Antibody replacements against a bacterial response regulator receiver protein

The target is a bacterial response regulator receiver protein: MKSIRKIIVVEDEALTAMNLKLQLARFGYNVSNIVPTGEEAIASIEQENPDLILMDIRLAGMLNGIETARQIQTTHKDLPIIFMTGYTDPELQKQAEQLHPLAYVIKPVNIQELKTIISDACIFRSAK

The starting antibody Fv, numbered sequentially along each chain: VH: QVQLQQSDAELVKPGASVKISCKASGYIFLNYRMHWAKQKPEQGLEWIGYISPLFGIAKYNEKFKGKATLTADKSSSTAYMQLNSLTSEDSAVYFCKRQYLPHWGQGTTLTVSS VL: DIQMTQSPASLSVSVGETVTITCRASENIGYRLAWYQQKQGKSPQLLVYAADDLADGVPSRFSGSGSGTQYSLKINSLQSEDFGSYYCQHLWRYVLTFGGGTRLEIK

Here is the predicted structure of the unmutated complex.
């Protein structure tokens, strides 16, 4: 089982992010980095070349998750992003959809739901 | 088990409107876009657009703007496509398709009789 | 934005023959391509995803290949149940982009 690969989790609540990493590991997914800010996510992507980004729309730092994803897509247009979302106002909803993310997952994240989305997307055939 | 159940075939007159439904089950409806495609007899598949049911935001193939309106009802896990100002060119089988893996509705045949 | 050019548009072949159908993308799509089979009156059924991964339950006589902008579906030892239409589809992003289709008919 090695369809994936590297996942970066962008989440400013450390316990939430660590729990997600542990749950994903039980299904064979490698969370290679957890970062709390969009700025750190951009840097991590350049260094690690991940296969998937799990991104909270609300982040610490200067960038929210949508602004972060927009910057990522200027250099990595095909890098899949799943937004983890809670309460999101209509303007942010429009901005998120314009980025055409792989999917959304409503917080609190249900790990079985996330596993199904990742499997269904058929996208973890990187660098074959 | 994922299922996409579409509404029954429609026979309508030119100039009318029709609303085709696609009821989803076996997965979390809000997590996936629902796409729609058109197929005329002995022709290929043509993408119409999608609805993002979480946000109620639709995107359309330019060819179908003004012809199709895509909506979703979160409480019933049902996507809808309304087709307006029908002509014989709209006679086709219409499919809903969940984004990504290969879940298609069974198709809804629309016949616009002149 | 991405266009898929599928060829041939139709083939007339006999049971037992080997068939190759091709699909060209207008830009590099990085293995993000699926193949579908469609029987008359039915919805499309997935054969291959991610360019060369066989879907569950699909016979091994089907195989996908390709990368970049060029992709192929091969059917070895054609069976009578393989006649129908075949489509490629680009798997990524917010649109569904289909090839024009290939009708496979009995000679």
């Amino acid at each position: 089982m090695k369809s994936i690969r590297k996942i970066i989790v962008v989440e400013d609540e450390a316990l939430t992010a660590m729990n997600l990493k542990l749950q994903l590991a039980r299904f064979g997914y490698n969370v290679s980095n957890i970062v709390p800010t969009g700025e750190e996510a951009i840097a991590s992507i350049e260094q690690e070349n991940p296969d998937l980004i799990l991104m909270d729309i609300r982040l610490a730092g200067m960038l929210n998750g949508i602004e972060t994803a927009r910057q990522i897509q200027t250099t990595h247009k095909d890098l899949p992003i799943i937004f983890m979302t809670g309460y999101t106002d209509p303007e942010l909803q429009k901005q998120a959809e314009q980025l055409h993310p792989l999917a959304y997952v409503i917080k609190p994240v249900n790990i079985q739901e996330l596993k199904t989305i990742i499997s269904d997307a058929c996208i973890f055939r990187s660098a074959k | 088990q994922v299922q996409l159940q579409q509404s029954d075939a429609e026979l309508v007159k030119p100039g009318a409107s029709v609303k085709i439904s696609c009821k989803a089950s076996g997965y979390i409806f809000l997590n996936y876009r629902m796409h729609w495609a058109k197929q005329k007899p002995e022709q290929g598949l043509e993408w119409i657009g999608y609805i993002s049911p979480l946000f109620g935001i639709a995107k359309y193939n330019e060819k179908f703007k003004g012809k199709a309106t895509l909506t979703a009802d979160k409480s019933s896990s049902t996507a809808y496509m309304q087709l307006n100002s029908l002509t014989s060119e709209d006679s086709a089988v219409y499919f809903c398709k969940r984004q990504y893996l290969p879940h298609w509705g069974q198709g809804t045949t629309l016949t616009v009789s002149s | 934005d991405i266009q898929m050019t599928q060829s041939p548009a139709s083939l007339s072949v006999s049971v037992g023959e080997t068939v190759t159908i091709t699909c060209r993308a207008s830009e590099n799509i990085g293995y993000r391509l699926a193949w579908y089979q469609q029987k008359q009156g039915k919805s499309p059924q997935l054969l291959v995803y991610a360019a060369d991964d066989l879907a569950d339950g699909v016979p091994s006589r089907f195989s996908g290949s390709g990368s970049g902008t060029q992709y192929s579906l091969k059917i070895n030892s054609l069976q009578s149940e393989d006649f129908g239409s075949y489509y490629c589809q680009h798997l990524w992003r917010y649109v569904l982009t289909f090839g024009g289709g290939t009708r496979l008919e009995i000679k």

All structures and binding effects here are predicted from computer models, not measured.

1. In the model, does F to N at position 55 of VH, in CDR-H2, tighten or loosen the complex? Result: It loosens the modelled complex greatly. The phenylalanine rests against target Q93 and Y104, whereas the asparagine mutant cannot be placed reliably. A small polar group probably cannot stand in for that ring.

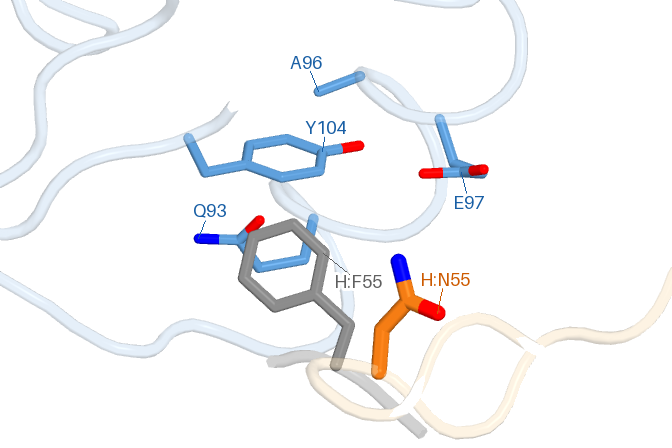
VH F to N at position 55 near target Q93 and Y104, with the old side chain gray, the new orange and target residues blue. Only one of the repeated predictions is pictured each time, with dashes for its possible hydrogen bonds; the description keeps to bonds found in a majority of the models.

2. How would the interaction change with VH replacements L to V at position 54, Q to R at 99 and Y to F at 100, plus VL Y to R at 49? Result: It is predicted to weaken sharply. VH R99 gains a backbone hydrogen bond to target L102, but the shorter VH V54 lets go of target Y104 and I106, and VH Y32 loses its bond to target D120. No single replacement can be blamed.

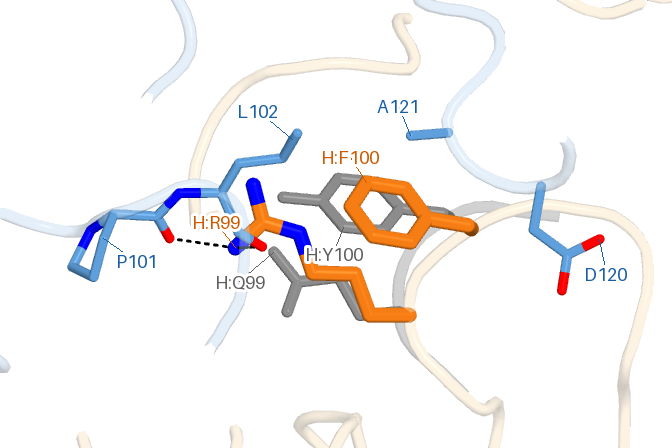
VH Y to F at position 100 and Q to R at 99, near target L102 and D120.

3. Does VH F to Y at position 55 compromise binding relative to the working design, still the starting antibody? Result: Yes, predicted binding suffers. Tyrosine still meets target Q93 and Y104, so the contacts explain little, although VH N31 leaves target I117. The added hydroxyl may be costly to bury.

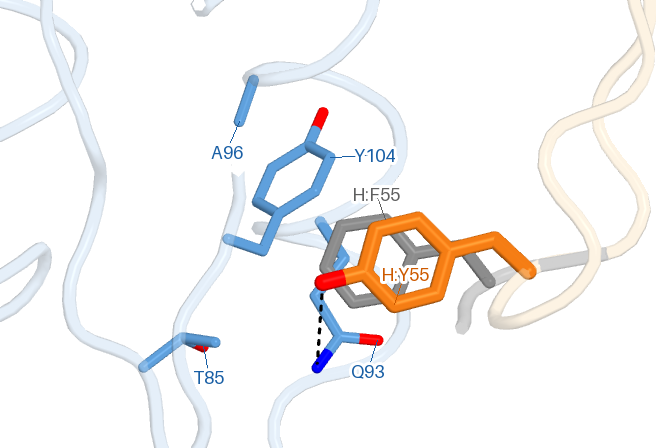
VH F to Y at position 55, near target Q93 and Y104.

4. Where does VH R to Q at position 33, with VL Y to V at 94, belong: stronger, weaker or unchanged? Result: A much weaker predicted binder, with no dependable pose. VH R33 forms a salt bridge with target E97 and bonds to the target P101 backbone, while VL Y94 leans on target H100. Losing the charge, the ring or both could be responsible.

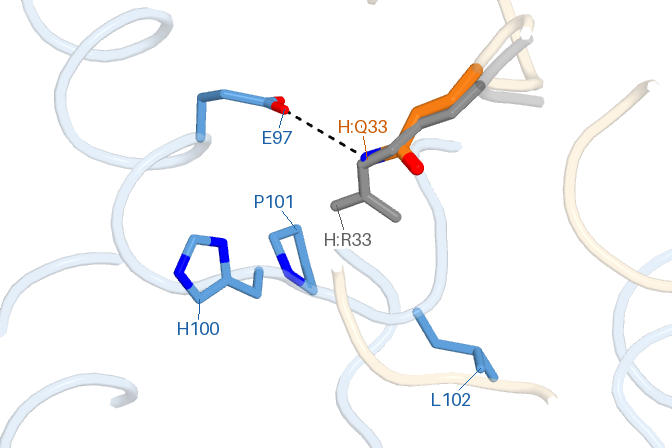
VH R to Q at position 33, near target E97 and P101.

5. Up, down or flat: where does binding go with VH Y to F at position 100 alone, in CDR-H3? Result: Up, in the prediction, and this becomes the working design. The ring keeps target L102 and A121 and adds D120, while VH Q99 takes over the hydrogen bond to the target L102 backbone. The hydroxyl seems dispensable, suggesting that mutant 2 suffers from its other replacements.

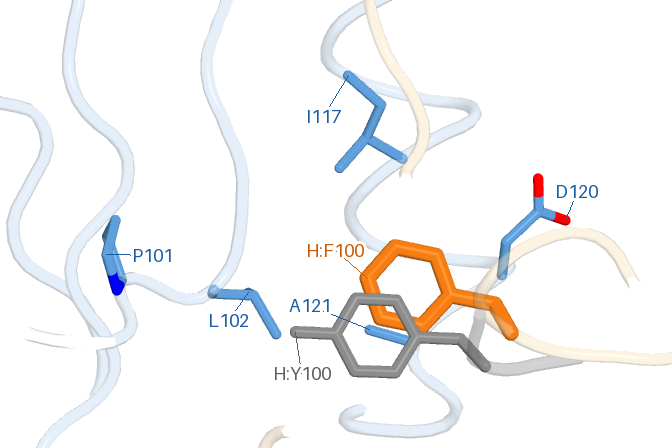
VH Y to F at position 100, near target L102, D120 and A121.

6. Is VH L to S at position 101 likely to make the binder stickier? Result: No, it is predicted to be less sticky. Leucine lies against target C122, whereas serine only grazes target F124. The binder shifts, and its new contacts apparently fail to repay losses that include the salt bridge from VL D52 to target R125.

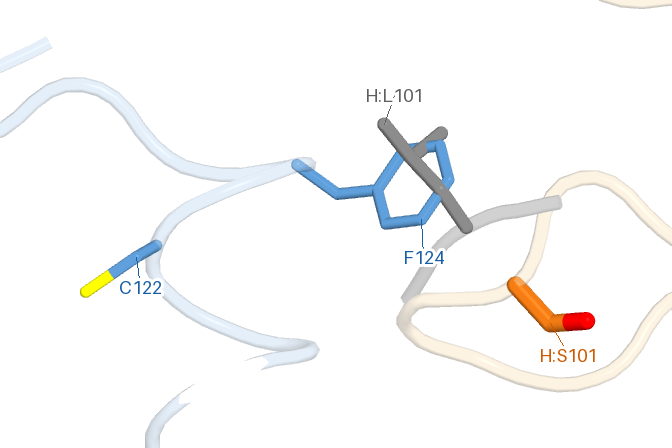
VH L to S at position 101, near target C122 and F124.

7. Does VH L to S at position 101 tighten or loosen the complex when joined by VL G to N at 30 and Y to H at 94? Result: It tightens the modelled complex, and all three are kept. The pose shifts again. VL N30 reaches target A127, and VL H94, in CDR-L3, hydrogen-bonds to the backbone of target H100 and P101, where tyrosine offered only packing. Since serine alone hurts, one or both VL replacements presumably supply the gain.

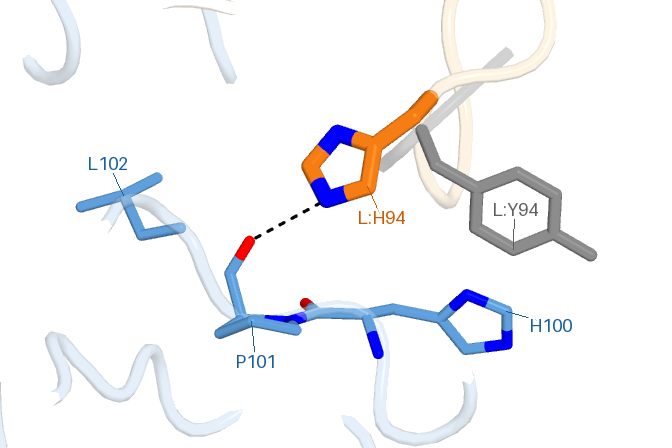
VL Y to H at position 94, near target H100, P101 and L102.

8. How would VH I to K at position 28 and S to T at 52 change the interaction? Result: They are predicted to strengthen it, and both join the working design. VH K28 adds a salt bridge to target E113. VH T52 fits against target E97 and Y104, which serine hardly reached, and hydrogen-bonds to that glutamate. Either charge pairing or fuller packing could help.

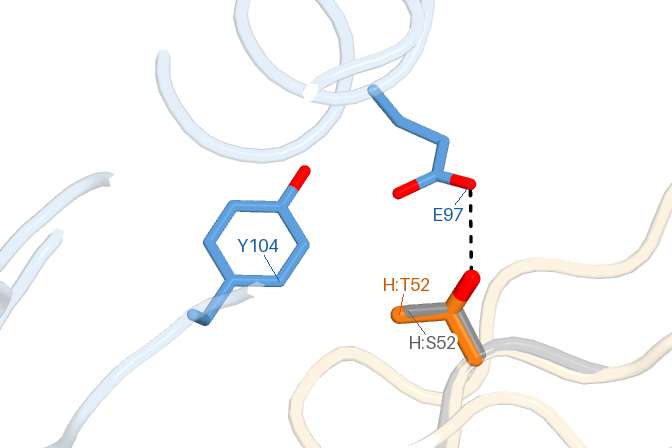
VH S to T at position 52, near target E97 and Y104.

9. Do VH K to R at position 28 and Y to F at 32, with VL R to K at 93, compromise binding? Result: Yes, severely, in the model. Both basic replacements preserve their contacts, but VH F32 lacks the hydroxyl that bonded to target D120. That is a plausible cause, though not isolated, and contacts with target F124 and S126 also disappear elsewhere.

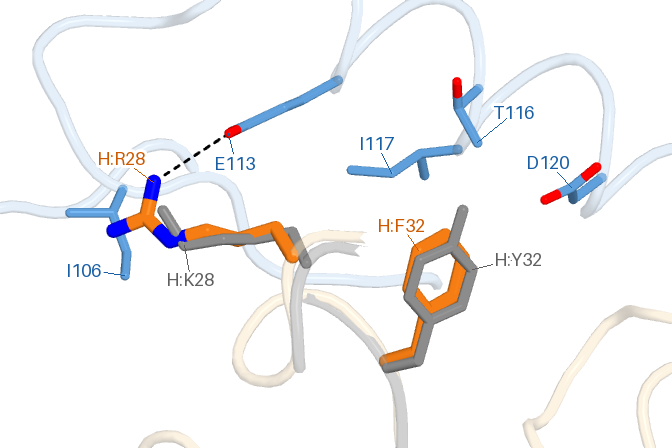
VH Y to F at position 32 and K to R at 28, near target E113, I117 and D120.

10. Which bin, stronger, weaker or unchanged, fits VH F to D at position 55 and F to A at 100, with VL L to Q at 33 and D to N at 53? Result: Far weaker, as computed, and no trustworthy pose emerges. The original VL residues scarcely meet the target, so removing two well-packed VH rings is the likelier cause.

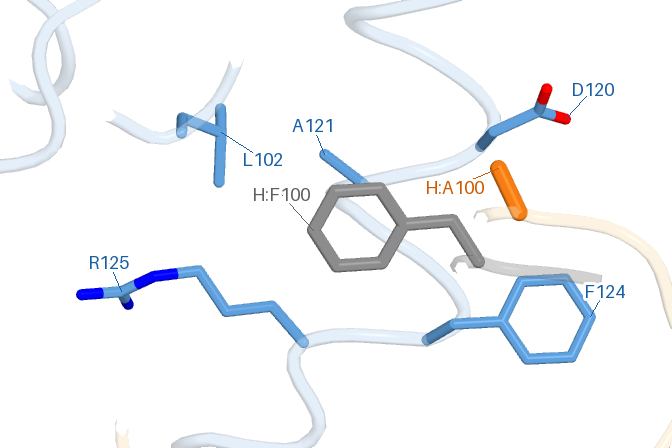
VH F to A at position 100, laid onto the earlier pose near target L102, A121 and F124.

11. Is binding up, down or flat after VH F to Y at position 100 and S to M at 101, with VL H to G at 94? Result: Down, by prediction. VH Y100 bonds to the target L102 backbone and VH M101 finds target D120 and I123. However, VL G94 and VH R33 give up backbone bonds along target H100 to L102, which may outweigh those gains.

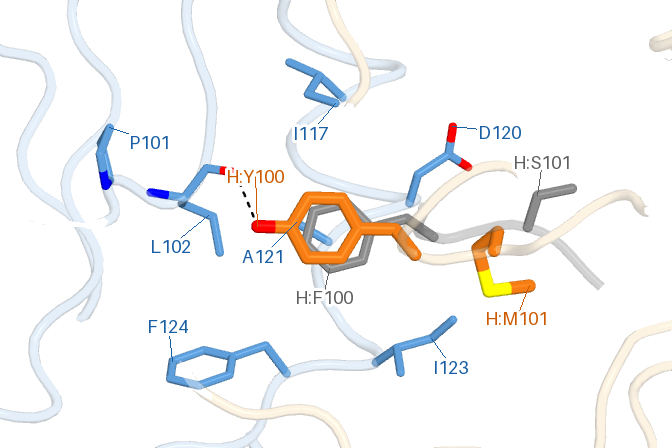
VH F to Y at position 100 and S to M at 101, near target L102, D120 and I123.

12. Are VH F to M at position 55 and S to V at 101, with VL Y to E at 31, likely to make the binder stickier? Result: No, the model makes it less sticky. VH M55 retains target Q93 and Y104, but VL E31 loses the ring's contact with target K128 and forms no steady salt bridge. Opposite charges do not guarantee pairing, though any of these replacements may contribute.

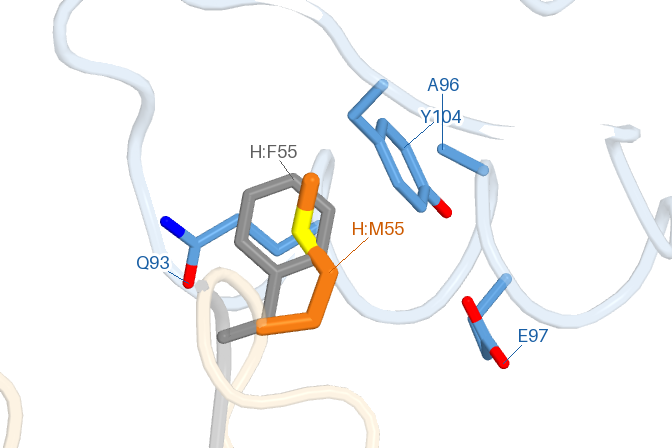
VH F to M at position 55, near target Q93 and Y104.

13. Does VL V to I at position 95 tighten or loosen the complex? Result: Neither; the modelled complex holds about as well, and valine stays. Neither side chain steadily touches the target, which may explain the indifference, despite hydrogen bonds lost elsewhere.

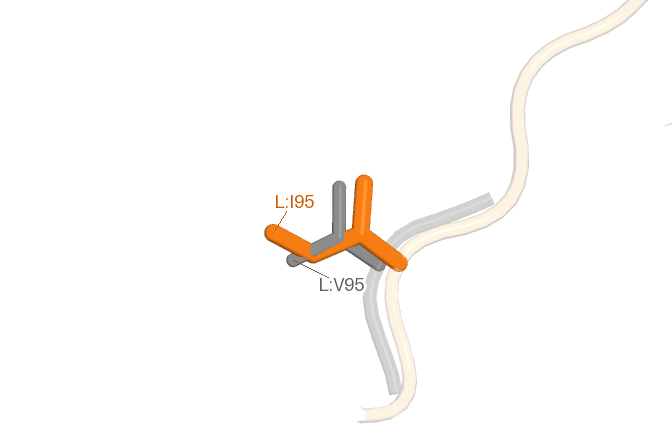
VL V to I at position 95, with no target residue close enough to draw.

14. How would the interaction respond to VH L to T at position 30, T to V at 52 and Q to E at 99, plus VL Y to T at 49? Result: It is predicted to strengthen, and all four enter the working design. VL T49, in the framework, touches target F124 as well as I123. VH V52 keeps target E97 and Y104 without a hydrogen bond, and VH Y50 regains packing on that glutamate. VH T30 largely withdraws from target I106, VH E99 makes no steady contact, and VH K28 loses its salt bridge. Better packing may compensate, but the contacts do not settle it.

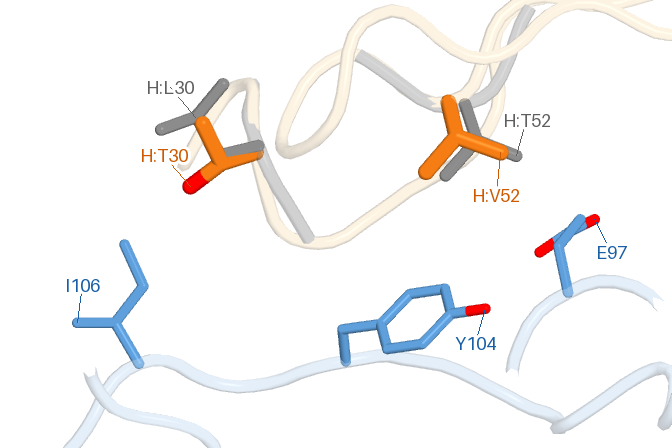
VH T to V at position 52 and L to T at 30, near target E97, Y104 and I106.

15. Does VH F to L at position 100 compromise binding relative to the working design? Result: No, predicted binding roughly matches it, and phenylalanine stays. Leucine keeps target A121 and F124 while losing L102, D120 and R125, so a sizeable nonpolar side chain may suffice.

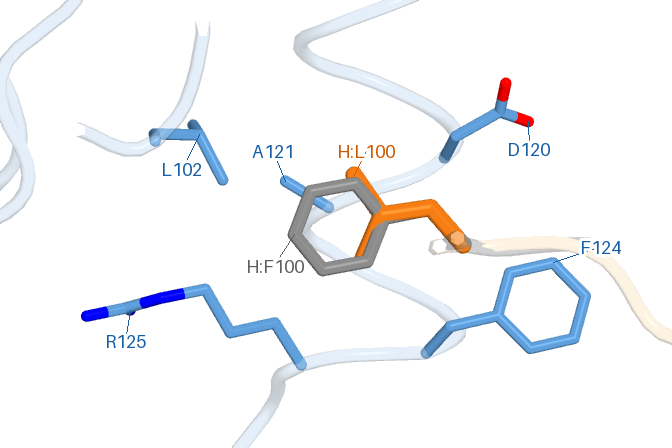
VH F to L at position 100, near target A121 and F124.

16. Stronger, weaker or unchanged: which describes VH F to M at position 100, with VL Y to R at 31 and D to Y at 53? Result: Essentially unchanged in the model, and none is kept. VH M100 covers most of the ring's partners. VL R31 only brushes target K128, and VL Y53 trades a salt bridge with that lysine for contact with target M1. The effects may be small or may cancel.

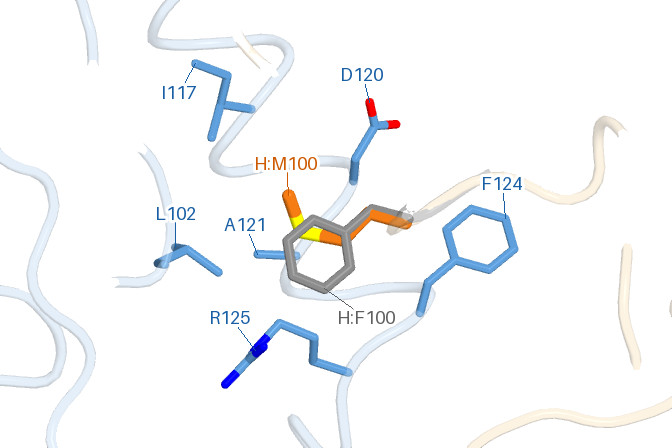
VH F to M at position 100, near target L102, D120, A121 and R125.

17. Does binding go up, down or stay flat with VH F to I at position 55 and S to L at 101, plus VL Y to D at 31 and H to T at 94? Result: Down, as predicted. The binder shifts, VL T94 loses the backbone bonds to target H100 and P101, and VL D31 leaves target K128. VH I55 keeps its partners and VH L101 meets target D120. The VL losses are plausible causes, but are not isolated.

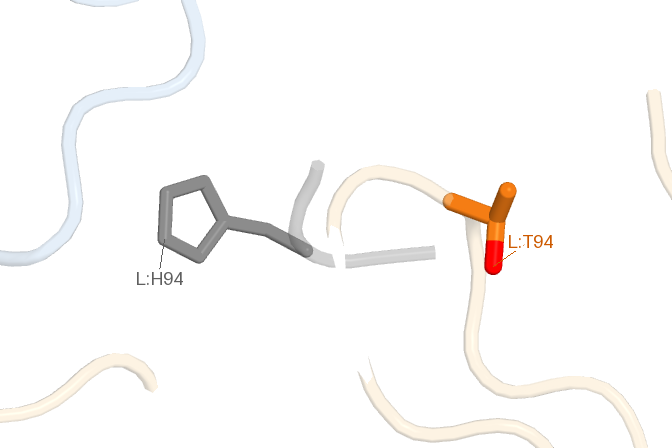
VL H to T at position 94, with the old binder laid onto the new pose.

The best design is mutant 14, with a confidently modelled interface and far better predicted binding than the start: VH: QVQLQQSDAELVKPGASVKISCKASGYKFTNYRMHWAKQKPEQGLEWIGYIVPLFGIAKYNEKFKGKATLTADKSSSTAYMQLNSLTSEDSAVYFCKREFSPHWGQGTTLTVSS VL: DIQMTQSPASLSVSVGETVTITCRASENINYRLAWYQQKQGKSPQLLVTAADDLADGVPSRFSGSGSGTQYSLKINSLQSEDFGSYYCQHLWRHVLTFGGGTRLEIK

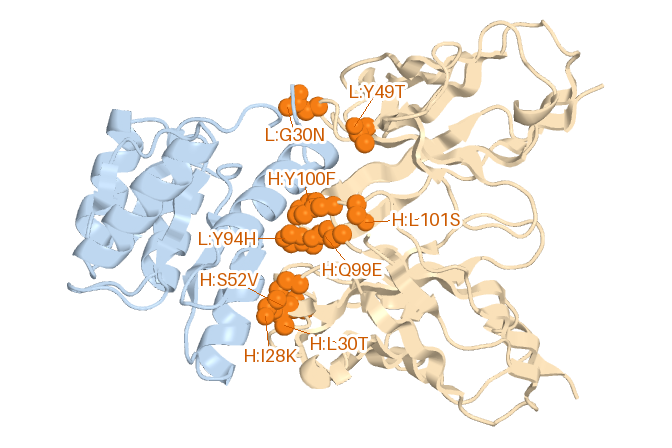
The final complex, with the target pale blue, the binder pale orange and side chains that differ from the start as orange spheres.

What, then, does this target want? The predictions favor phenylalanine at VH 55 against target Q93 and Y104, flanked by nonpolar VH V52, L54 and I57. At VH 100, near target A121, they favor a large nonpolar side chain: phenylalanine, leucine or perhaps methionine. Around these patches they favor well-placed polar groups: VH R33 and Y50 at target E97, VH Y32 and R98 at target D120, and VL H94 along the target H100 and P101 backbone. VL Y31, D52 and D53 meet target K128, and VL T49 meets target I123 and F124.

The predictions argue against polar groups at VH 55 and against serine at VH 101 without the accompanying VL replacements. Less certainly, because the evidence comes from combined replacements, they discourage alanine at VH 100, acids at VL 31, and removing the hydrogen-bonding groups of VH Y32, VH R33 or VL H94.